# Antibody Fv variants against UPF0145 protein MAB_3451c

The target was UPF0145 protein MAB_3451c from Mycobacteroides abscessus: MIIVTSNDIPGYKIAAVFGEVFGLTVRSRHIGSNLAASFKSIAGGELKGITQLLHESRREALARLAAEAEARGANAVVAFRFETTEYANTGVEVCAYGTAVGIQPIQ

Starting heavy (HC) and light (LC) chains, each numbered sequentially: VH: QITLKESGPTLVKPTQTLTLTCSFSGFSLATSSARVGWIRQPPGKALEWLALISRYGNKLHTTSLKTRLTISKDTSKNQVVLTMTNMDPVDTATYYCARSRLIGSGIYPVADIWGQGTTVTVSS VL: ELVLTQPPSVSAAPGQKVTISCSGSSSNTGKQPVSWYQQLPGTAPKLLIYDNNKRPSGIPDRFSGSKSGTSATLGITGLQTGDEADYYCGTYDFSTFLNVFGGGTELTVL

Modelled complex:
């Protein structure tokens, strides 16, 4: 699965459009409480616990996006974006979205 | 362990309708990105995809047989059903259920899991 | 129409190396990755190679794939009698969105 933020992929043409796809992850406030404990340990450095959680959340959302695209018969996603939303007292959503397409090499 | 099992008649008469059922386990069509479908192999001839279906009900059929083929699913039972109308002796083949998916970062699907196949003979 | 051509049969002795070729009939075959399948007698086909040269988990490294231009090759080293099977290449057909398969190659281990 080729996933790009652009509207096209050099060397390929879009031969079919399978519609919008998205992958969601939501992490609970309880996980955020563990990250809050990590905040208290910060002394002039990166918030590694939060960075790792965000990497995992984005990776999972992207995997779910790719799985949705594949299930429709697509081999690529174009105009891919991430969006994040904080839900007060519940958690953080990470959403990956884009347009699922079938691509072919330009002859 | 992922398994696919074909079931249905092994003998049909010319003009009859063939109905084959694929029952699978070890993955769920309801939550899987993979597609499930049917490949046939006539005796001594090449393998040929017949049809594919996704969890969303998106379907592909081989063009030459599109008017004779119907593919459907029962997601709750993990089953995929192929119906082929107007059977002819040339349709005698082994029929395989197969899973089609993209592997890794690939953009080209492969048949990664196959059933054992069921041999269907079309004869009067 | 996309057609994949394989030799009908190949043979070699145990412990030797054998190669099986797969060539396409159209210019699009040169841009498409090839997969390889093994069908042991009386069994279902099994995926051996995808994306020209990648092995699924559980496939030993004595099975290898390569592609040059419009031709792909399956290589098998250290032949065993258990490798006696039919071997199929496959590729994606952009005109149908379905895979096409070669006619198969019967490997005999003598």
């Amino acid at each position: 699965m080729i996933i790009v933020t652009s509207n096209d992929i050099p060397g390929y043409k879009i031969a079919a459009v399978f519609g919008e796809v998205f992958g969601l992850t939501v992490r609970s406030r309880h996980i955020g409480s563990n990250l809050a404990a990590s905040f208290k340990s910060i002394a002039g450095g990166e918030l590694k616990g939060i960075t790792q959680l965000l990497h995992e959340s984005r990776r999972e959302a992207l995997a779910r996006l790719a799985a949705e695209a594949e299930a429709r018969g697509a081999n690529a996603v174009v105009a891919f974006r991430f969006e994040t939303t904080e839900y007060a007292n519940t958690g953080v959503e990470v959403c990956a979205y884009g347009t699922a397409v079938g691509i072919q090499p330009i002859q | 362990q992922i398994t696919l099992k074909e079931s249905g008649p092994t003998l049909v008469k010319p003009t009859q309708t063939l109905t084959l059922t694929c029952s699978f386990s070890g993955f769920s069509l309801a939550t899987s990105s993979a597609r499930v479908g049917w490949i046939r192999q006539p005796p001594g001839k090449a393998l040929e995809w017949l049809a594919l279906i996704s969890r969303y009900g998106n379907k592909l059929h081989t063009t030459s047989l599109k008017t004779r083929l119907t593919i459907s699913k029962d997601t709750s039972k993990n089953q995929v059903v192929l119906t082929m109308t107007n059977m002819d002796p040339v349709d005698t083949a082994t029929y395989y259920c197969a899973r089609s998916r993209l592997i890794g970062s690939g953009i080209y699907p492969v048949a990664d899991i196959w059933g054992q196949g069921t041999t269907v003979t079309v004869s009067s | 129409e996309l057609v994949l051509t394989q030799p009908p049969s190949v043979s070699a002795a145990p412990g030797q190396k054998v190669t099986i070729s797969c060539s396409g009939s159209s210019s699009n075959t040169g841009k498409q990755p090839v997969s390889w399948y093994q069908q042991l007698p009386g069994t279902a086909p099994k995926l051996l190679i995808y994306d020209n040269n990648k092995r699924p988990s559980g496939i030993p490294d004595r099975f290898s794939g390569s592609k040059s231009g419009t031709s792909a090759t399956l290589g098998i080293t250290g032949l065993q009698t258990g490798d006696e099977a039919d071997y199929y290449c496959g590729t994606y057909d952009f005109s149908t969105f379905l895979n096409v398969f070669g006619g198969g190659t019967e490997l005999t281990v003598l």

All structures and changes in binding were computed, not measured.

1. HC S54R+I107N was predicted to be unfavorable for binding. In the starting design, the first reference, HC Ser54 hydrogen-bonded to the backbone of target Ala71, while HC Ile107 lay against target Met1, Ile2, Tyr12 and Asn75. The mutant could not be placed reliably. Crowding at 54 or lost hydrophobic contact at 107 could have been responsible.

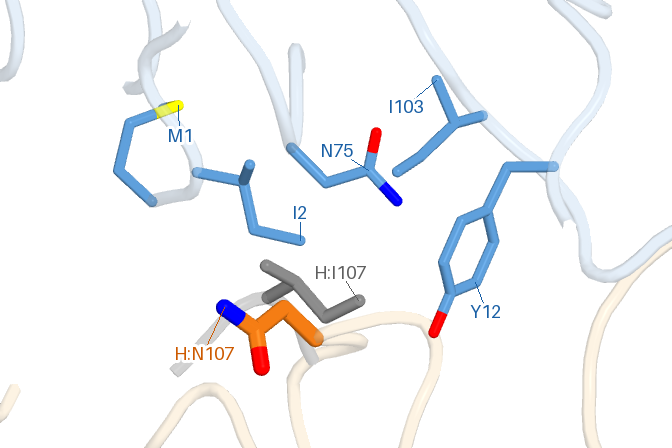
HC I107N beside target Met1, Ile2, Tyr12 and Asn75, with the old side chain gray, the new one orange and target residues blue. Only one of the repeated predictions is pictured each time, with dashes for its possible hydrogen bonds; the text follows the consensus of the predictions, so the two can differ.

2. With HC S105M, the Fv was predicted to bind less readily. HC Ser105, in CDR-H3, only grazed target Met1, and methionine left the binding mode uncertain. The longer side chain may not have fitted.

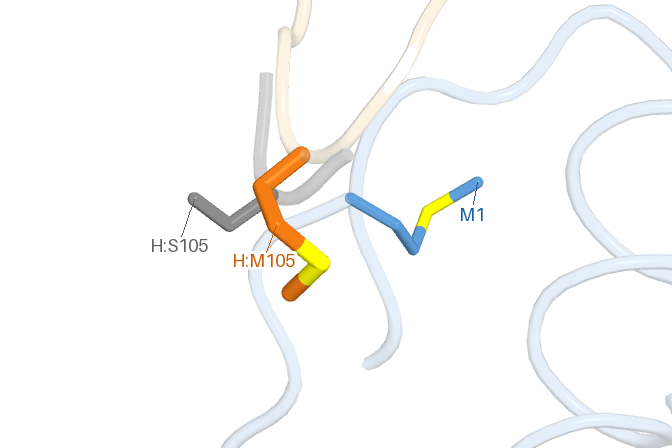
HC S105M beside target Met1.

3. Against the reference, LC S95H came out worse in predicted binding. LC Ser95, in CDR-L3, had no lasting contact with the target, and the mutant gave no dependable structure, so the contacts did not explain the loss.

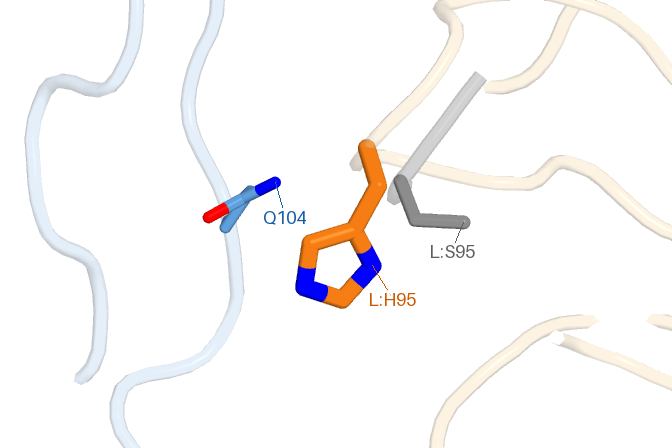
LC S95H with target Gln104.

4. Put simply, HC L102I made the modelled binder stick less tightly. HC Leu102, in CDR-H3, rested on target Met1 and Glu70, and its backbone hydrogen-bonded to the glutamate. No clear binding mode emerged with isoleucine, whose branch next to the backbone may have disturbed the loop.

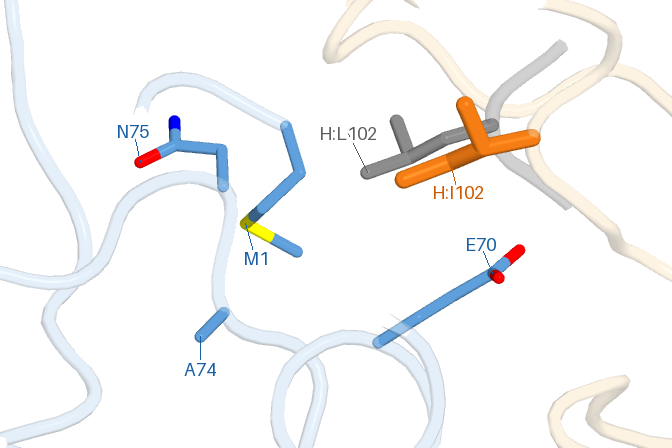
HC L102I with target Met1, Glu70, Ala74 and Asn75.

5. The HC Y56L mutant was predicted to bind about as strongly as the reference and was not kept. HC Tyr56, in CDR-H2, contacted target Glu68, Ala71 and Arg72 and hydrogen-bonded to Glu68. Leucine retained only the packing against Glu68 and Ala71, while LC Phe97 gained target Phe18. The tyrosine's hydrogen bond thus seemed dispensable.

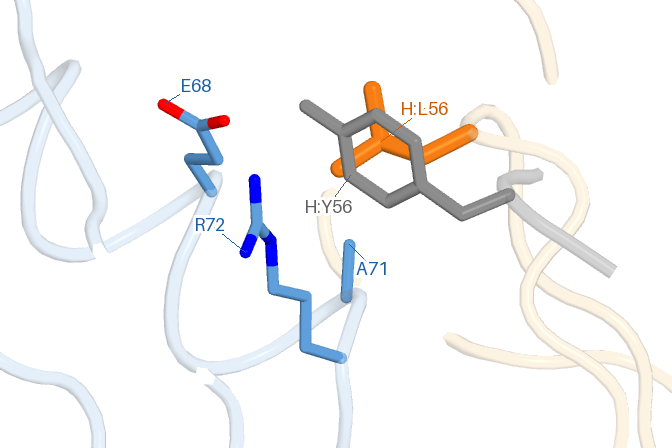
HC Y56L beside target Glu68, Ala71 and Arg72.

6. With HC S33P+G57D in place, the target was engaged better in the prediction, and this mutant became the reference. HC Pro33, in CDR-H1, kept serine's packing against target Ala67 and Glu70 but lost its hydrogen bonds to Glu70 and Ala71. HC Arg101 gained a salt bridge to target Glu70, while HC Arg55 lost one to target Glu68. HC position 57 made no steady contact before or after, but neither edit could be credited alone.

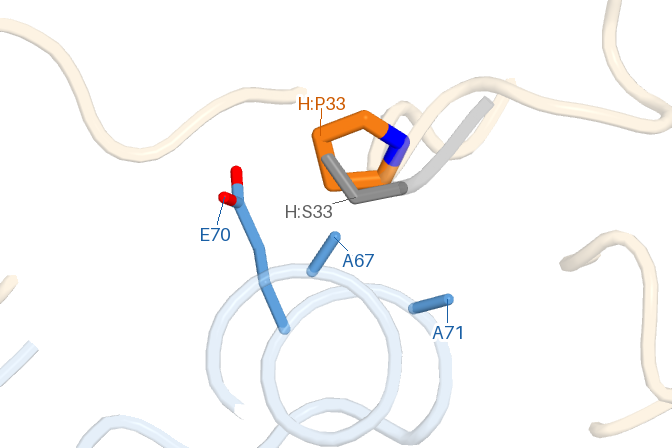
HC S33P beside target Ala67, Glu70 and Ala71.

7. HC Y56W was computed to be unfavorable for binding. Tryptophan covered the same target residues as tyrosine but lacked the hydrogen bond to Glu68. Since leucine had lost that bond harmlessly in the earlier background, bulk was the likelier cause. HC Arg101 also stopped packing against target Glu70.

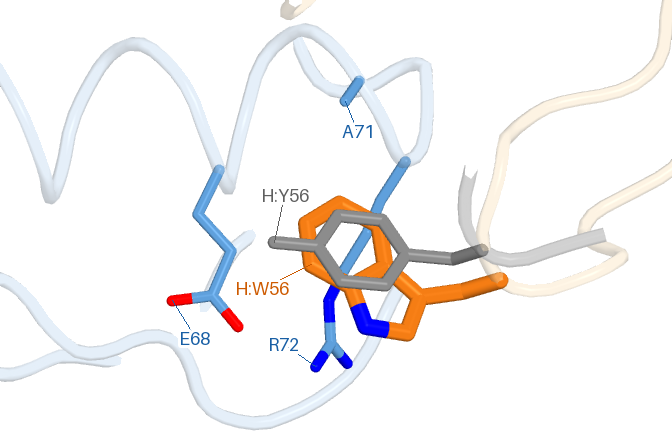
HC Y56W beside target Glu68, Ala71 and Arg72.

8. Carrying LC F94L, the Fv was expected to bind less readily. LC Phe94, in CDR-L3, spanned Ile103 and Gln104 on a target strand, whereas leucine reached only Gln104. The broad aromatic ring probably covered this surface better.

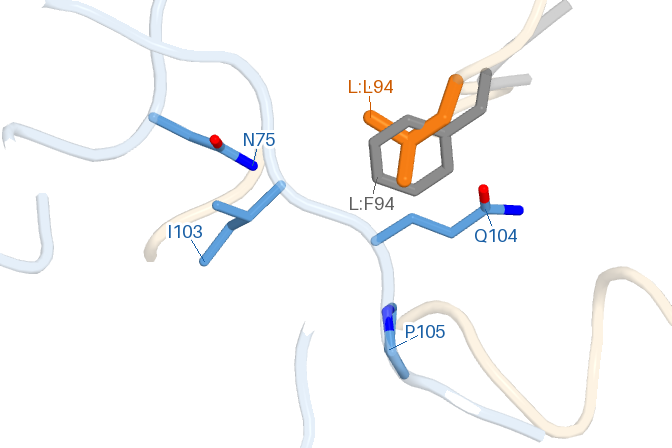
LC F94L with target Asn75, Ile103, Gln104 and Pro105.

9. Compared with the reference, HC L102K was better in predicted binding and was carried forward. Leucine had touched target Met1, Glu70 and Asn75, but lysine lay against Glu70 alone. The binder shifted, bringing HC Arg35 onto target Gly73 and letting HC Asn58 hydrogen-bond to the backbone of target Phe18, while HC Pro33 lost its contacts. The shift or a positive charge near the glutamate may have helped, although the lysine formed no salt bridge.

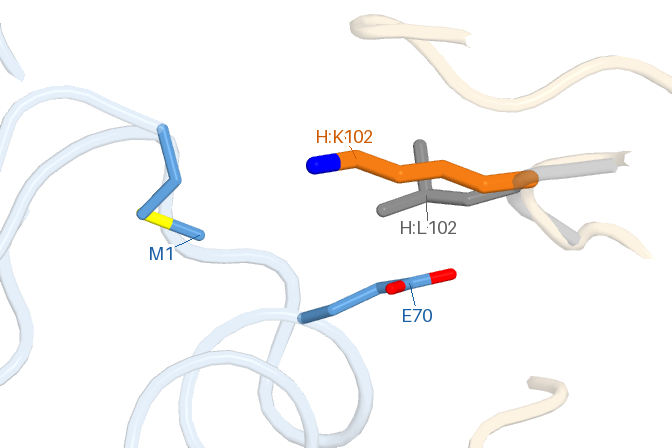
HC L102K with target Met1 and Glu70, the old binder laid onto the new pose.

10. In short, HC S54G made the binder stick more tightly in the prediction, giving a new reference. HC Ser54, in CDR-H2, had leaned on target Arg72, whereas glycine merely brushed Ala71. HC Pro33 regained target Ala67 and Glu70, and HC Arg35 reached target Ala71. Removing the side chain probably let these neighbors settle onto the helix.

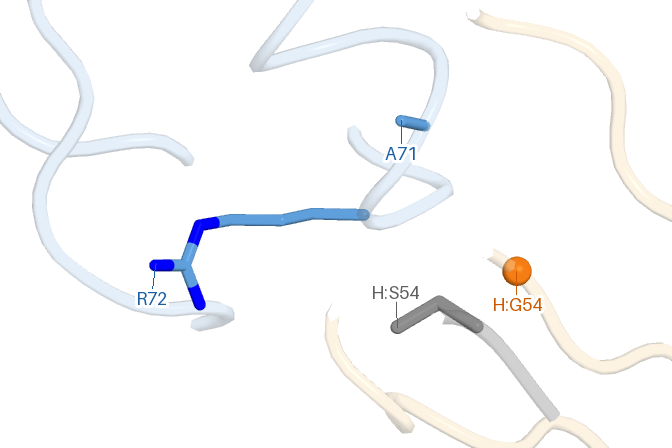
HC S54G beside target Ala71 and Arg72.

11. The HC N58D+K102L mutant was predicted to bind less strongly than the reference. HC Asn58, in CDR-H2, had hydrogen-bonded to target Arg72 and the Phe18 backbone; aspartate only rested against Arg72. HC Leu102 recovered target Met1, but the binder shifted, parting HC Leu60 from target Phe18 and LC Tyr92 from target Asn75. Either edit could have contributed.

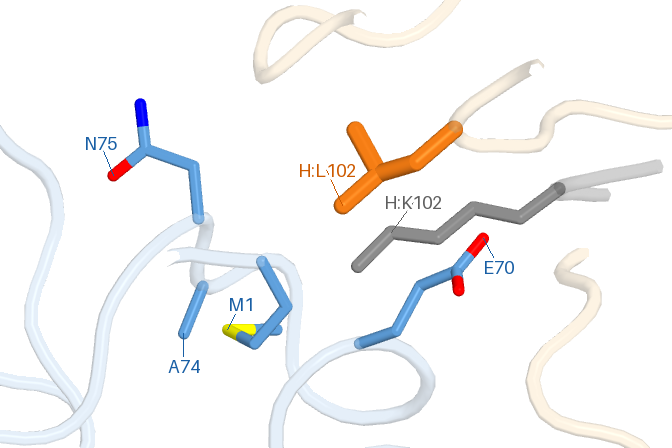
HC K102L with target Met1, Glu70, Ala74 and Asn75.

12. With HC N58D + LC F97L, modelled engagement of the target was far worse. LC Phe97, in CDR-L3, had covered target Ala16, Phe18, Gly102 and Gln104, and the mutant had no trustworthy placement. Removing the ring may have hurt, but its effect could not be separated from that of replacing HC Asn58.

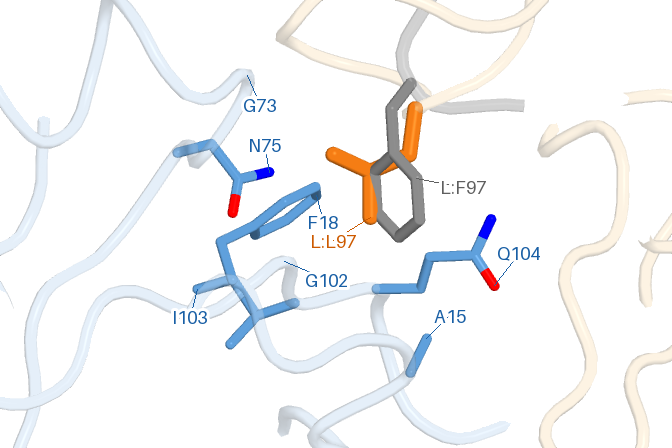
LC F97L with target residues including Ala15, Phe18, Gly102 and Gln104.

13. HC N58D alone was predicted to be highly unfavorable for binding, and no reliable complex emerged. Asparagine's amide can donate a hydrogen bond to a backbone carbonyl, such as that of target Phe18, and aspartate cannot. This probably outweighed any attraction to target Arg72. The loss in mutant 12 therefore needed no contribution from LC F97L, while the milder loss in mutant 11 suggested that the cost depended on HC position 102.

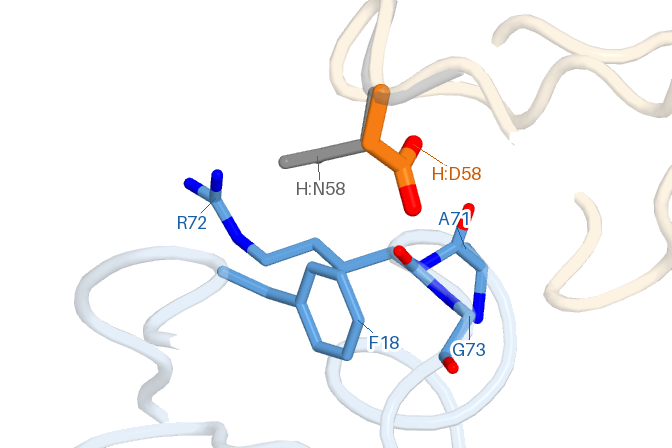
HC N58D with target Phe18, Ala71, Arg72 and Gly73, the mutant laid onto the earlier design's pose.

14. With HC L60M+K102L, the Fv was expected to bind about as before, and the reference stayed. HC Leu60, in CDR-H2, had pressed against target Phe18, which methionine only skimmed, while HC Leu102 added target Met1. As the binder shifted, HC Asn58 traded its hydrogen bonds for new ones to the backbone of target Ala71 and Arg72. Gains and losses may have balanced.

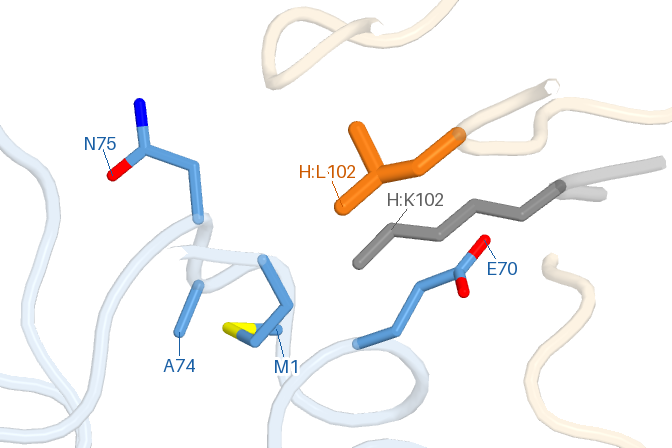
HC K102L beside target Met1, Glu70, Ala74 and Asn75.

The best design was mutant 10, which carried HC S33P+S54G+G57D+L102K and was predicted to bind far better than the start, with a confidently modelled interface: VH: QITLKESGPTLVKPTQTLTLTCSFSGFSLATSPARVGWIRQPPGKALEWLALIGRYDNKLHTTSLKTRLTISKDTSKNQVVLTMTNMDPVDTATYYCARSRKIGSGIYPVADIWGQGTTVTVSS VL: ELVLTQPPSVSAAPGQKVTISCSGSSSNTGKQPVSWYQQLPGTAPKLLIYDNNKRPSGIPDRFSGSKSGTSATLGITGLQTGDEADYYCGTYDFSTFLNVFGGGTELTVL

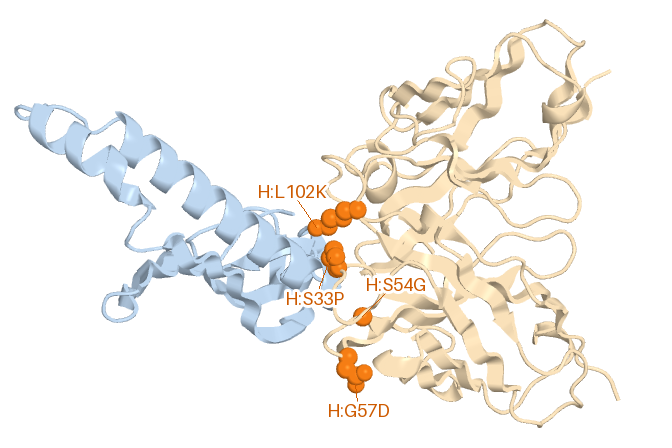
The final complex, with the target pale blue, the binder pale orange and side chains that differ from the start as orange spheres.

Along the target helix from Ala67 to Arg72, the predictions favored glycine at HC 54, tyrosine or leucine at HC 56, and basic residues at HC 101 and 102 facing target Glu70, although leucine at 102 did as well alongside HC L60M. HC Arg35 and Pro33 also contacted this helix, the proline having been tested only together with HC G57D. On the target strands, they favored a hydrogen-bond-donating amide at HC 58 by target Phe18 and an aromatic ring at LC 94 over target Gln104. HC Leu60, LC Tyr92 and LC Phe97 completed this surface, though none was edited alone.

The predictions argued most strongly against aspartate at HC 58. They also disfavored tryptophan at HC 56, isoleucine at HC 102, leucine at LC 94, and replacing the serines at HC 105 and LC 95 with methionine and histidine, respectively.